# Designing an antibody against a bacterial helix-turn-helix regulator: what each mutation did

The residue that stands out at this site is a phenylalanine close to the start of the target, in a short run of hydrophobic residues with acidic neighbours. An antibody that binds here has to cover that greasy ring and also deal with the charges around it.

The target is a helix-turn-helix transcriptional regulator from bacteria, and the binder is an antibody Fv with a heavy chain (HC) and a light chain (LC). Structures and binding outcomes alike were computed, and nothing was tested at the bench. Numbering simply runs along each chain from its first residue.

Target sequence: MDLFEIAEMVRERREAMGLTQAELAERSGVSRVRISHLESGRVFDMSFGKLSALLDACGMSLRVADTRDARPVFEEIRRENEDDLPGLG

Starting binder: VH: QVQLLESGGKLVKPGGSLRLSCAASGFDFSKDAMIWIRQAPGKGLEWISYITSSGSRAIYADSLMGRFTISRDNAKNSLYLQMNSLRTEDTAVYYCARLGFNFDPSTGFFFSRLHWGQGTLVTVSS VL: DIVMTQSPLSLPVTPGEPASISCRSSQSSEDPDDNNNLEWYLQKPGQSPQLLIYLVSNRESGVPDRFSGSGSGTDFTLKISRVEAEDAGVYYCMQARIAPITFGGGTKVEIK

Backbone model:
């Protein structure tokens, strides 16, 4: 899963929650313009802090998984209304 | 190590069609977005398009006017560029590139970084 | 689209001397907290571009420390502290923050 597919998940979840991009901006602290560019497939990078805040506002999270090389790796996004789903990276 | 090998570049007449391929190895192809970039002889670099890791979305440079189609086959670790209605200005070396989704712990940022293939030459001439 | 303007277009350099290449973008980041995915590449004749610097100032693995990148906003610079013969080629800056990805016009570094 790449950043562009994460962006599609954000758009889909925001619409399912009945939020405008401005309302998502307010909840997440990420600018409305940034959300608009992200959702239109134009963003190639993003800070971890902003991506996490955006996903949290949509009821999603990034999970760090151990790949047996002793360093953090981002391999999975957990999707649900709550962040209590079991996750394994 | 990441390896990308383009193929299919050749001499084609104006108005013709050509399909380029890019064979990928050394990474999980199904997890990364892929792009095509071209370079006309003696000119700079021009982005053509990208495709998401699953192939769910493709975005194109406006200059292509719908003549090119990017696609991928994750079972074959392959990226494709279908080029139709070719013009002499499409003469270029065509590169595929991997958009690696990376995290830099020193900066705290995710970013996309290109890994380039070798290039394949397309010549459009009568 | 973000236009990337490089200067100079051609840079003849004596071995052992410093070199500096400028890259200016037509737009700054819309969000001051966003990173600037500004990269520098070297393309030698007959080769694909090779990455030198990513995220403005980070050297790619295997790139000598005589290469350094700096800048912010719209103004970015690649410096080579002591040019060597192997540094000849065309240097490109690239923004990969916002689609479409755009490149500078290139700076041809020639060894005198």
């Amino acid at each position: 899963m790449d950043l562009f597919e994460i962006a599609e998940m954000v758009r889909e979840r925001r619409e399912a929650m009945g939020l405008t991009q401005a309302e998502l901006a307010e909840r997440s602290g990420v600018s409305r313009v940034r959300i608009s560019h992200l959702e239109s497939g134009r963003v190639f990078d993003m800070s971890f802090g902003k991506l996490s805040a955006l996903l949290d506002a949509c009821g999603m999270s990034l999970r760090v998984a151990d790949t047996r090389d002793a360093r953090p790796v981002f391999e999975e996004i957990r999707r649900e209304n709550e962040d209590d789903l079991p996750g394994l990276g | 190590q990441v390896q990308l090998l383009e193929s299919g570049g050749k001499l084609v007449k104006p108005g013709g069609s050509l399909r380029l391929s890019c064979a990928a190895s050394g990474f999980d192809f199904s997890k990364d977005a892929m792009i095509w970039i071209r370079q006309a002889p003696g000119k700079g670099l021009e982005w053509i398009s990208y495709i998401t890791s699953s192939g769910s979305r493709a975005i194109y440079a406006d200059s292509l006017m719908g003549r090119f189609t990017i696609s991928r086959d994750n079972a074959k670790n392959s990226l494709y560029l279908q080029m139709n209605s070719l013009r002499t200005e499409d003469t270029a070396v065509y590169y595929c590139a991997r958009l690696g989704f990376n995290f830099d712990p020193s900066t705290g940022f995710f970013f996309s970084r290109l890994h380039w293939g070798q290039g394949t030459l397309v010549t459009v001439s009568s | 689209d973000i236009v990337m303007t490089q200067s100079p277009l051609s840079l003849p350099v004596t071995p052992g001397e410093p070199a500096s290449i400028s890259c200016r973008s037509s737009q700054s980041s819309e969000d001051p907290d966003d990173n600037n995915n500004l990269e520098w590449y070297l393309q030698k004749p007959g080769q694909s571009p090779q990455l030198l610097i990513y995220l403005v100032s980070n050297r790619e693995s295997g790139v000598p420390d005589r290469f350094s990148g700096s800048g912010s906003g719209t103004d970015f610079t690649l410096k080579i502290s002591r040019v060597e013969a192997e540094d000849a080629g065309v240097y490109y800056c690239m923004q990969a923050r916002i689609a479409p990805i755009t490149f500078g016009g290139g700076t041809k570094v020639e060894i005198k």

The phenylalanine is target Phe4. In the starting model, HC Ala33, Tyr50, Thr52 and Leu99 all sat against it. HC Arg57 reached target Glu8, the third heavy-chain loop ran along target Phe44 to Phe48, and the light chain covered Arg42, Asp45 and Lys50. Each variant below was compared with the baseline, meaning the best design at that point.

## Lysine in place of HC Ser56, glycine in place of LC Asn37

HC Ser56 made only slight contact with target Glu5, and LC Asn37 only slight contact with target Asp45. The effect of the two mutations on binding, judged against the baseline, was predicted to be neutral, so the baseline stayed as it was. Lys56 found no lasting partner, and the salt bridge between HC Arg57 and target Glu8 disappeared. Gly37 hydrogen-bonded to Asp45 through its backbone. A gain and a loss may have offset each other, but the pair can't be separated.

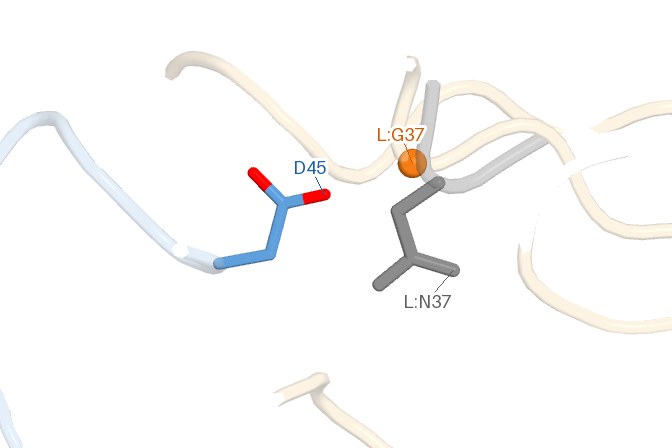
Close-up of glycine in place of LC Asn37 near target Asp45, with the old side chain in gray, the new one in orange and the target's residues in blue. Here and below, any dashes link polar atoms that lie close in one sampled model; the description keeps to bonds found in a majority of the models.

## Leucine in place of HC Phe110, asparagine in place of LC Asp31

HC Phe110 paired with the backbone of target Met46 and lay against Phe48, Leu51, Leu62 and Phe74. LC Asp31 formed a salt bridge with target Lys50. Both mutations on the binder: predicted binding up vs. the baseline, and this variant became the new baseline. Leu110 kept the Met46 pairing and its contacts with Phe48 and Phe74, while Asn31 had no steady contact. Elsewhere, HC Asp32 gained a salt bridge with target Arg71, and HC Phe101 now reached Phe4. A smaller hydrophobic side chain may simply fit better at 110, though the two mutations were never tried apart.

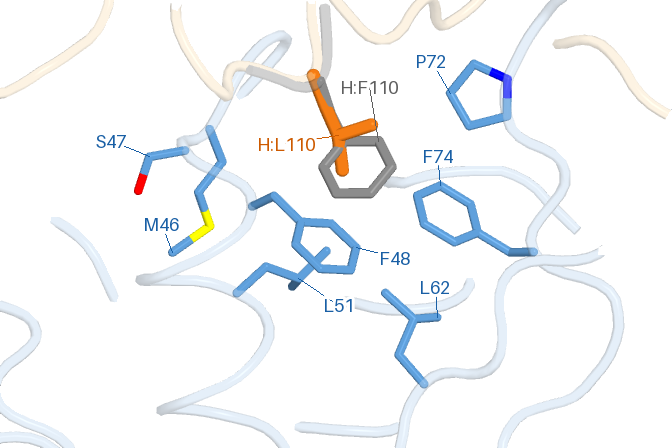
Close-up of leucine in place of HC Phe110, with target Met46, Ser47, Phe48, Leu51, Leu62, Pro72 and Phe74.

## Phenylalanine in place of HC Leu99, leucine in place of LC Glu30

HC Leu99 rested on target Phe4 and Phe44, while LC Glu30 had no steady contact. With both mutations, the binder was expected to bind the target less strongly, and the baseline was kept. The model didn't settle on a trustworthy arrangement, so there are no new contacts to read. The ring at 99 is bulkier than leucine and may have crowded the two target phenylalanines, but that is a guess, and the change at LC 30 came along with it.

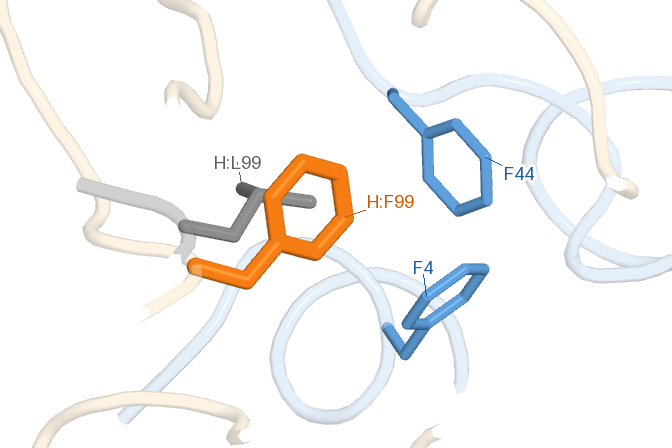
Close-up of phenylalanine in place of HC Leu99, with target Phe4 and Phe44.

## Valine in place of HC Phe101, tryptophan in place of LC Ala99

In the baseline, HC Phe101 covered target Asp2, Leu3, Phe4 and Phe44. LC Ala99 was held to target Arg42 by backbone hydrogen bonds and also touched Phe44. The double mutation was likely a setback by prediction, and it was not carried forward. Again no reliable pose came out. Valine offers much less surface than phenylalanine and tryptophan is far larger than alanine, so either swap could plausibly have hurt.

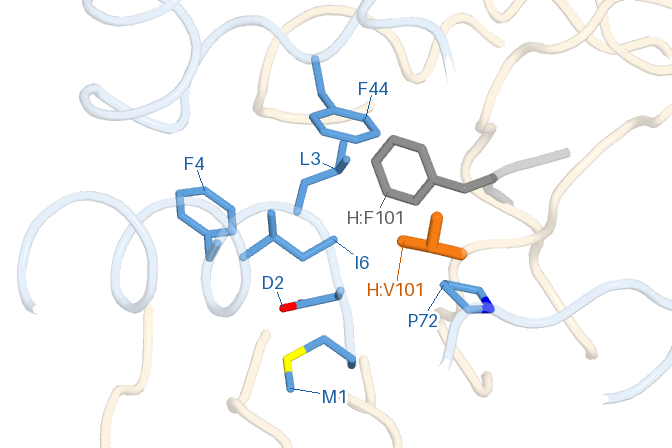
Close-up of valine in place of HC Phe101, with target Met1, Asp2, Leu3, Phe4, Ile6, Phe44 and Pro72.

## Arginine in place of LC Asn35

LC Asn35 hydrogen-bonded to target Asp45 and lay against it. Modeling suggested that, upon this mutation, the binder retained its affinity for the target, and the baseline didn't change. Despite its opposite charge, Arg35 made only a glancing contact with Asp45. HC Phe109 and LC Arg97 both moved onto Asp45 instead, which may have made up for the lost hydrogen bond.

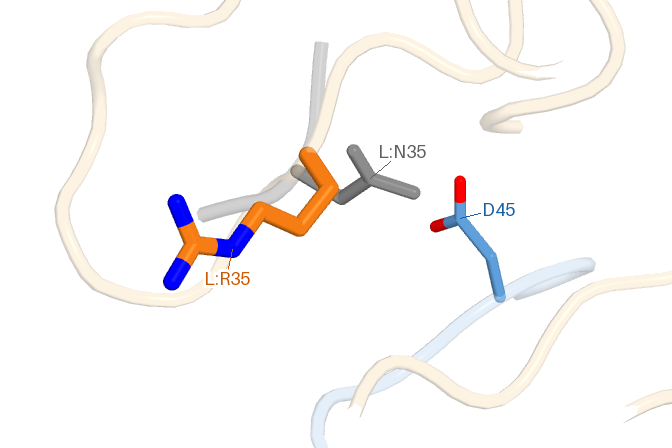
Close-up of arginine in place of LC Asn35, with target Asp45.

## Arginine in place of HC Thr52

HC Thr52 sat against target Phe4 and Glu5. Binding to the target was what was examined for this variant, and the predicted result was a large loss relative to the baseline, which stayed in place. The model gave no dependable pose. Arginine can attract Glu5, but it is also long and charged, and a likely reading is that it didn't suit a spot beside the Phe4 ring that a small residue had filled.

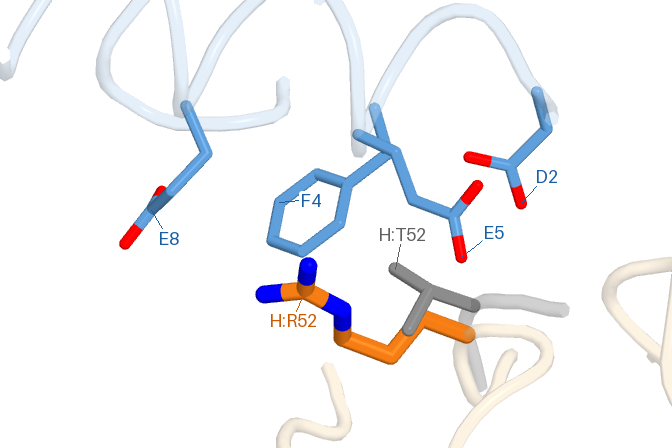
Close-up of arginine in place of HC Thr52, with target Asp2, Phe4, Glu5 and Glu8.

## Phenylalanine in place of HC Tyr50

HC Tyr50 lay against target Phe4 and Phe44, and its side chain hydrogen-bonded to the backbone of Gly41. The effect of the mutation on binding, judged against the baseline, was a predicted reduction, so tyrosine stayed. Phe50 kept both aromatic contacts but lost the Gly41 hydrogen bond, as expected when the hydroxyl is removed. HC Ser56 and Arg57 also lost their contacts with target Glu8. The missing hydroxyl probably accounts for at least part of the drop.

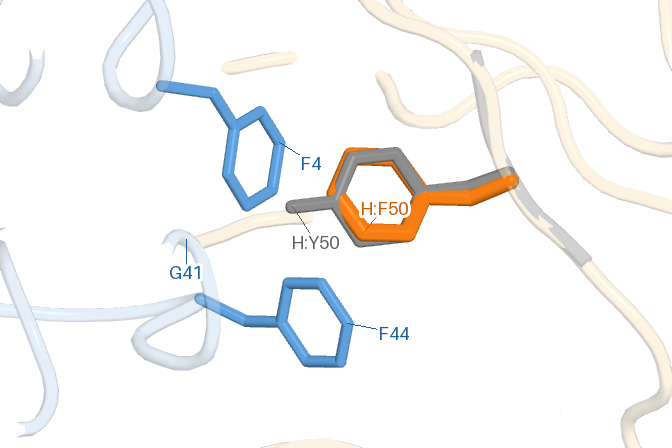
Close-up of phenylalanine in place of HC Tyr50, with target Phe4, Gly41 and Phe44.

## Aspartate in place of LC Pro32

LC Pro32 had no steady contact with the target. This mutation on the binder: predicted binding up vs. the baseline, and the variant became the new baseline. Asp32 came lightly against target Ser31, Arg34 and Lys50. LC Asn37 gained contact with Asp45, while LC Asn35 lost its hydrogen bond there. The likely reason is charge, since an acidic residue was placed near two basic ones.

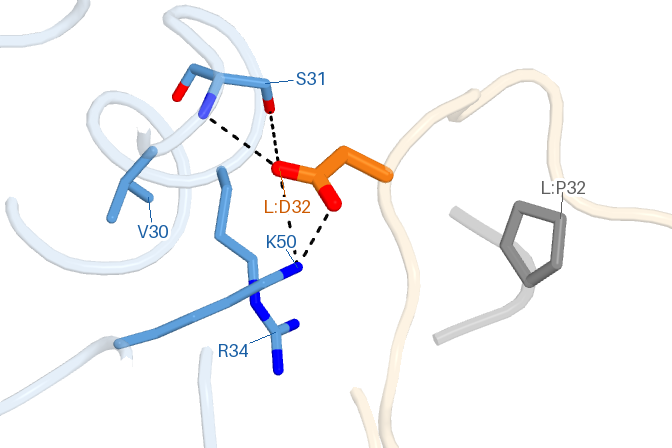
Close-up of aspartate in place of LC Pro32, with the old binder laid onto the new pose and target Val30, Ser31, Arg34 and Lys50 shown.

## Glutamine in place of HC Arg57

HC Arg57 lay along target Glu8, and its side chain hydrogen-bonded to the backbone of Glu39 and Ser40. If the binder was edited this way, it was predicted to bind the target much less strongly, so arginine was retained. Gln57 lost all of those contacts and only brushed Phe4, and HC Thr52 came away from Glu5. Glutamine is shorter and has no positive charge, which probably explains why it couldn't replace arginine in this acidic area.

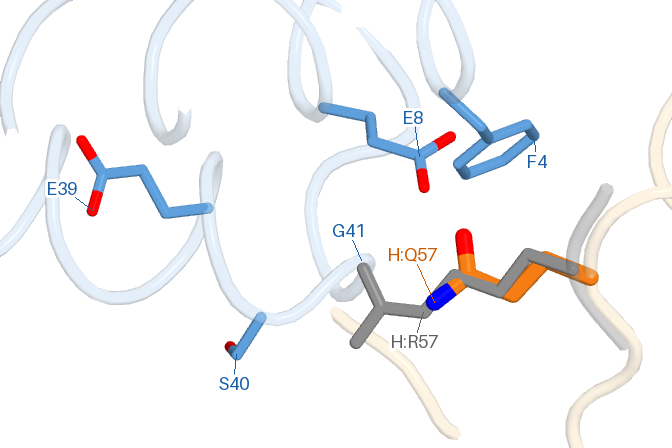
Close-up of glutamine in place of HC Arg57, with target Phe4, Glu8, Glu39, Ser40 and Gly41.

## Tyrosine in place of HC Phe101, methionine in place of LC Arg97

HC Phe101 touched target Asp2, Leu3, Phe4 and Phe44, with a backbone hydrogen bond to Arg71. LC Arg97 paired with the backbone of Phe44. The double mutation was likely a setback by prediction, and the baseline held. Tyr101 kept Asp2 and Leu3 but lost both phenylalanines, while Met97 kept its backbone pairing. The added hydroxyl may be a poor match for this greasy surface, though Met97 could share the blame.

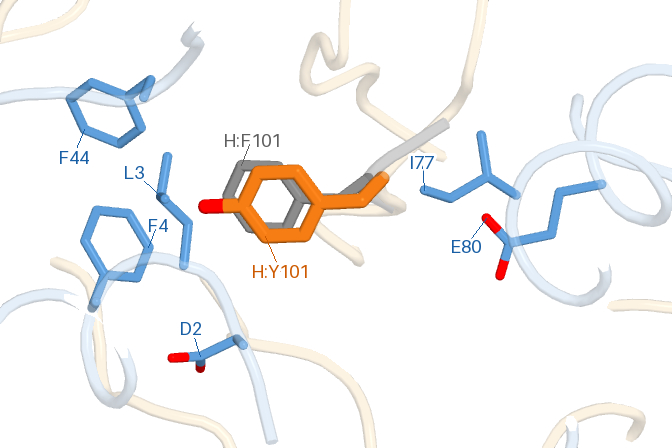
Close-up of tyrosine in place of HC Phe101, with the old binder laid onto the new pose and target Asp2, Leu3, Phe4, Phe44, Ile77 and Glu80 shown.

## Isoleucine in place of HC Tyr50, histidine in place of LC Ala96

HC Tyr50 still held Phe4, Phe44 and the Gly41 backbone, and LC Ala96 lightly touched target Phe44 and Asp45. Modeling suggested that, upon these mutations, the binder lost a large amount of affinity for the target, and neither was kept. Ile50 stayed on the two phenylalanines but couldn't make the Gly41 hydrogen bond. The backbone pairings of HC Gly108 with Phe48 and HC Leu110 with Met46 were lost too. The missing polar group at 50 is a fair suspect, but His96 can't be ruled out.

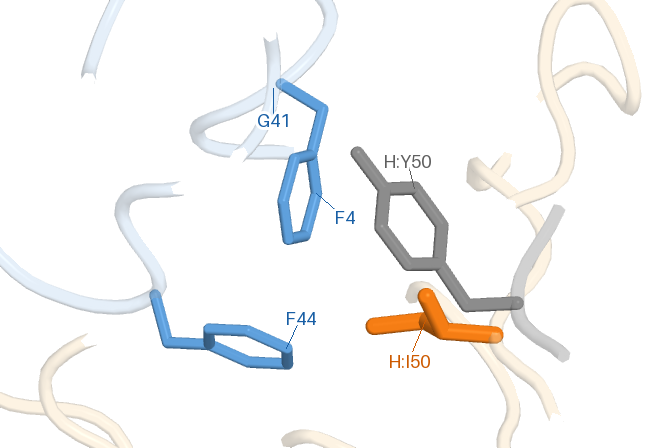
Close-up of isoleucine in place of HC Tyr50, with target Phe4, Gly41 and Phe44.

## Threonine in place of HC Gly100, aspartate in place of HC Gly108

HC Gly100 had no steady contact, and HC Gly108 paired with the backbone of target Phe48. Binding to the target was what was examined for this variant, and the predicted result was a gain over the baseline, so both mutations were carried forward. Thr100 now rested on target Arg71, and Asp108 kept the Phe48 pairing. HC Ser112 gained backbone pairing with Phe44. Thr100 offers a side chain where glycine had none, which may have helped, but the share due to each mutation is unknown.

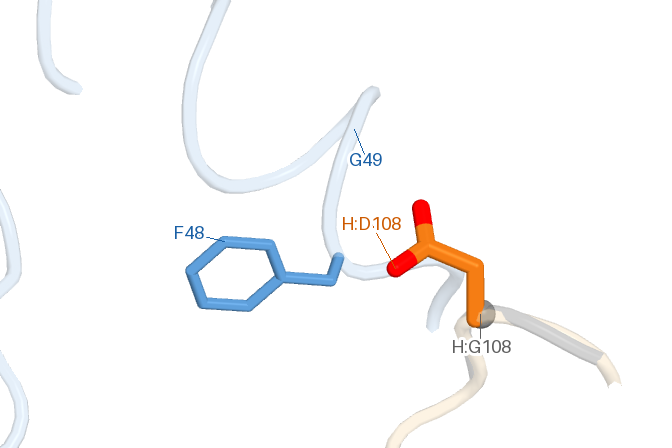
Close-up of aspartate in place of HC Gly108, with target Phe48 and Gly49.

## Valine in place of LC Glu30, leucine in place of LC Ile98

LC Glu30 had no steady contact, and LC Ile98 sat against target His37, Arg42 and Val43. The effect of the pair on binding, judged against the baseline, was predicted to be neutral, and the baseline was left alone. Val30 also touched nothing steadily, and Leu98 kept all three of its neighbours. That fits a swap between hydrophobic side chains of similar size.

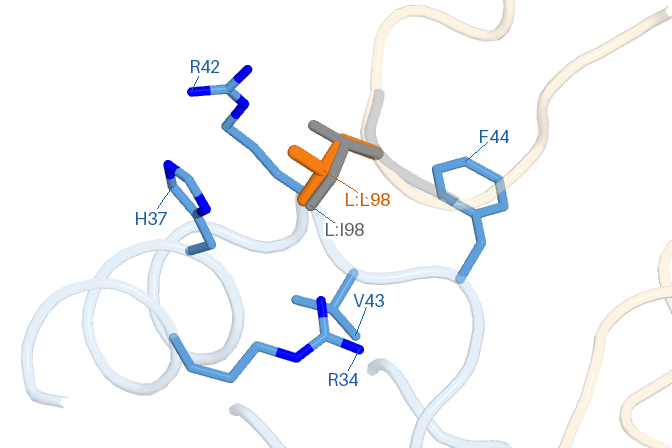
Close-up of leucine in place of LC Ile98, with target Arg34, His37, Arg42, Val43 and Phe44.

## Aspartate in place of HC Tyr50, glutamine in place of HC Phe109

HC Tyr50 had the contacts described above, and HC Phe109 lay over target Asp45, Met46 and Ser47. These mutations on the binder: predicted binding far down vs. the baseline, which was kept. Asp50 only grazed Phe4 and Phe44, and Gln109 was left with a hydrogen bond to the Met46 backbone. Both positions gave up an aromatic ring for a polar side chain, a likely cause of the loss, though its split between them is unknown.

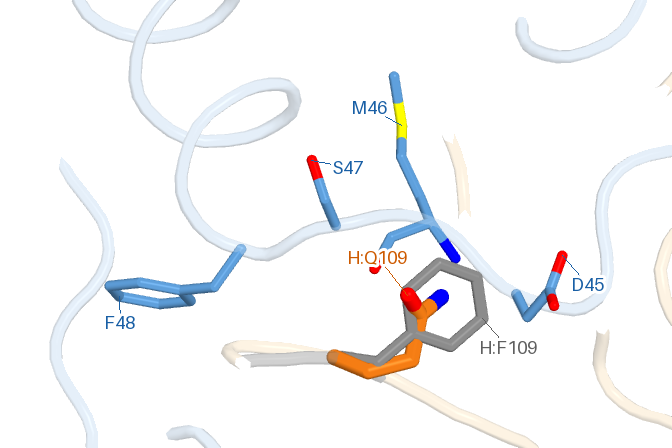
Close-up of glutamine in place of HC Phe109, with target Asp45, Met46, Ser47 and Phe48.

## Tyrosine in place of HC Phe109

HC Phe109 covered the same stretch, target Asp45 to Ser47. With this mutation, the binder was predicted to bind the target just as strongly, and the baseline stood. Tyr109 kept all three contacts. The aromatic ring was preserved, and the extra hydroxyl gained no new partner, which fits a flat result.

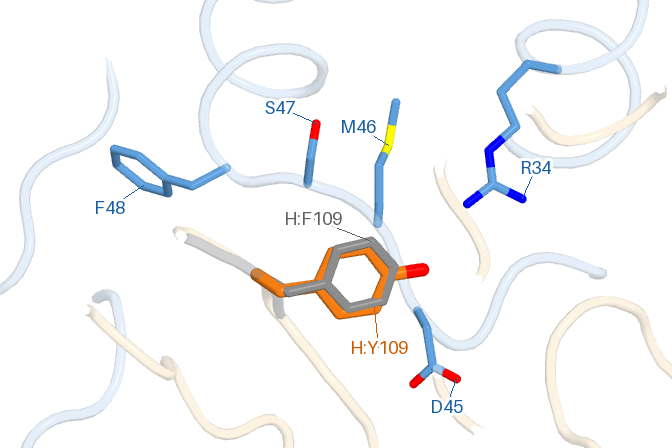
Close-up of tyrosine in place of HC Phe109, with target Arg34, Asp45, Met46, Ser47 and Phe48.

## Methionine in place of LC Ala99

LC Ala99 made two kinds of backbone hydrogen bond to target Arg42 and touched Phe44. The mutation was likely a setback by prediction, and alanine was kept. Met99 still paired with the Arg42 backbone and touched both residues, but the other hydrogen bond to Arg42 was gone. The longer side chain may have disturbed that close fit.

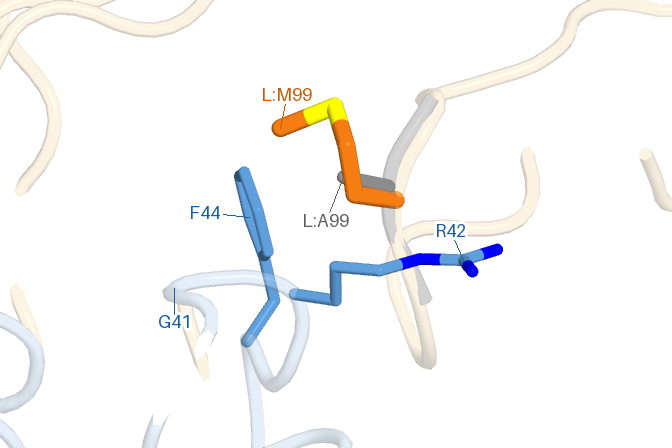
Close-up of methionine in place of LC Ala99, with target Gly41, Arg42 and Phe44.

## The final design

The best design was therefore the variant with Thr100 and Asp108 in HC, built on the earlier Leu110 in HC and Asn31 and Asp32 in LC. It was predicted to bind far better than the starting binder, with moderate confidence in the modelled interface.

Final binder: VH: QVQLLESGGKLVKPGGSLRLSCAASGFDFSKDAMIWIRQAPGKGLEWISYITSSGSRAIYADSLMGRFTISRDNAKNSLYLQMNSLRTEDTAVYYCARLTFNFDPSTDFLFSRLHWGQGTLVTVSS VL: DIVMTQSPLSLPVTPGEPASISCRSSQSSENDDDNNNLEWYLQKPGQSPQLLIYLVSNRESGVPDRFSGSGSGTDFTLKISRVEAEDAGVYYCMQARIAPITFGGGTKVEIK

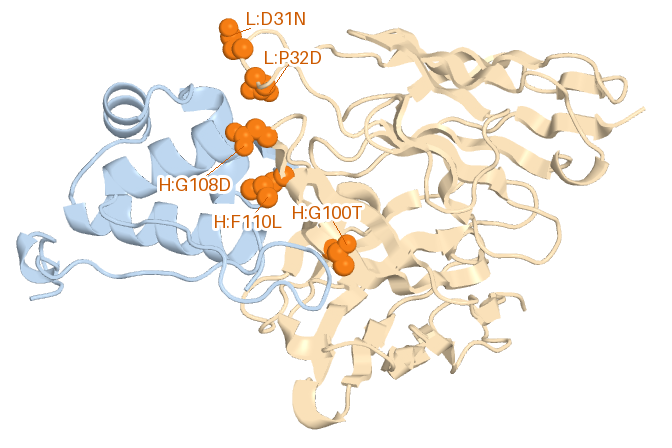
The whole final complex, with the target in pale blue, the binder in pale orange and the side chains that differ from the start as orange spheres.

## What this target wants from a binder

The predictions favor an aromatic ring with a hydroxyl at HC 50, where tyrosine covers Phe4 and Phe44 and also holds the Gly41 backbone. Removing only the hydroxyl cost binding, and the isoleucine and aspartate variants, each with a second mutation, fared much worse. They also favor arginine at HC 57, near Glu8 and the Glu39 and Ser40 backbone, and a small residue rather than arginine at HC 52.

Around Phe4, leucine at HC 99 and phenylalanine at HC 101 look worth keeping, with some doubt because every variant there carried a second mutation. HC 109 accepted phenylalanine or tyrosine, while glutamine was tried only alongside a damaging change at HC 50. Leucine at HC 110 and the HC 100 and 108 changes came in winning pairs, so their separate value is open.

On the light chain, an acidic residue at 32 suits the basic patch of Arg34 and Lys50, and 99 should stay small. Positions 35 and 98 looked more forgiving. The main things to avoid are bulk at LC 99, loss of the positive charge at HC 57, and loss of the hydroxyl at HC 50.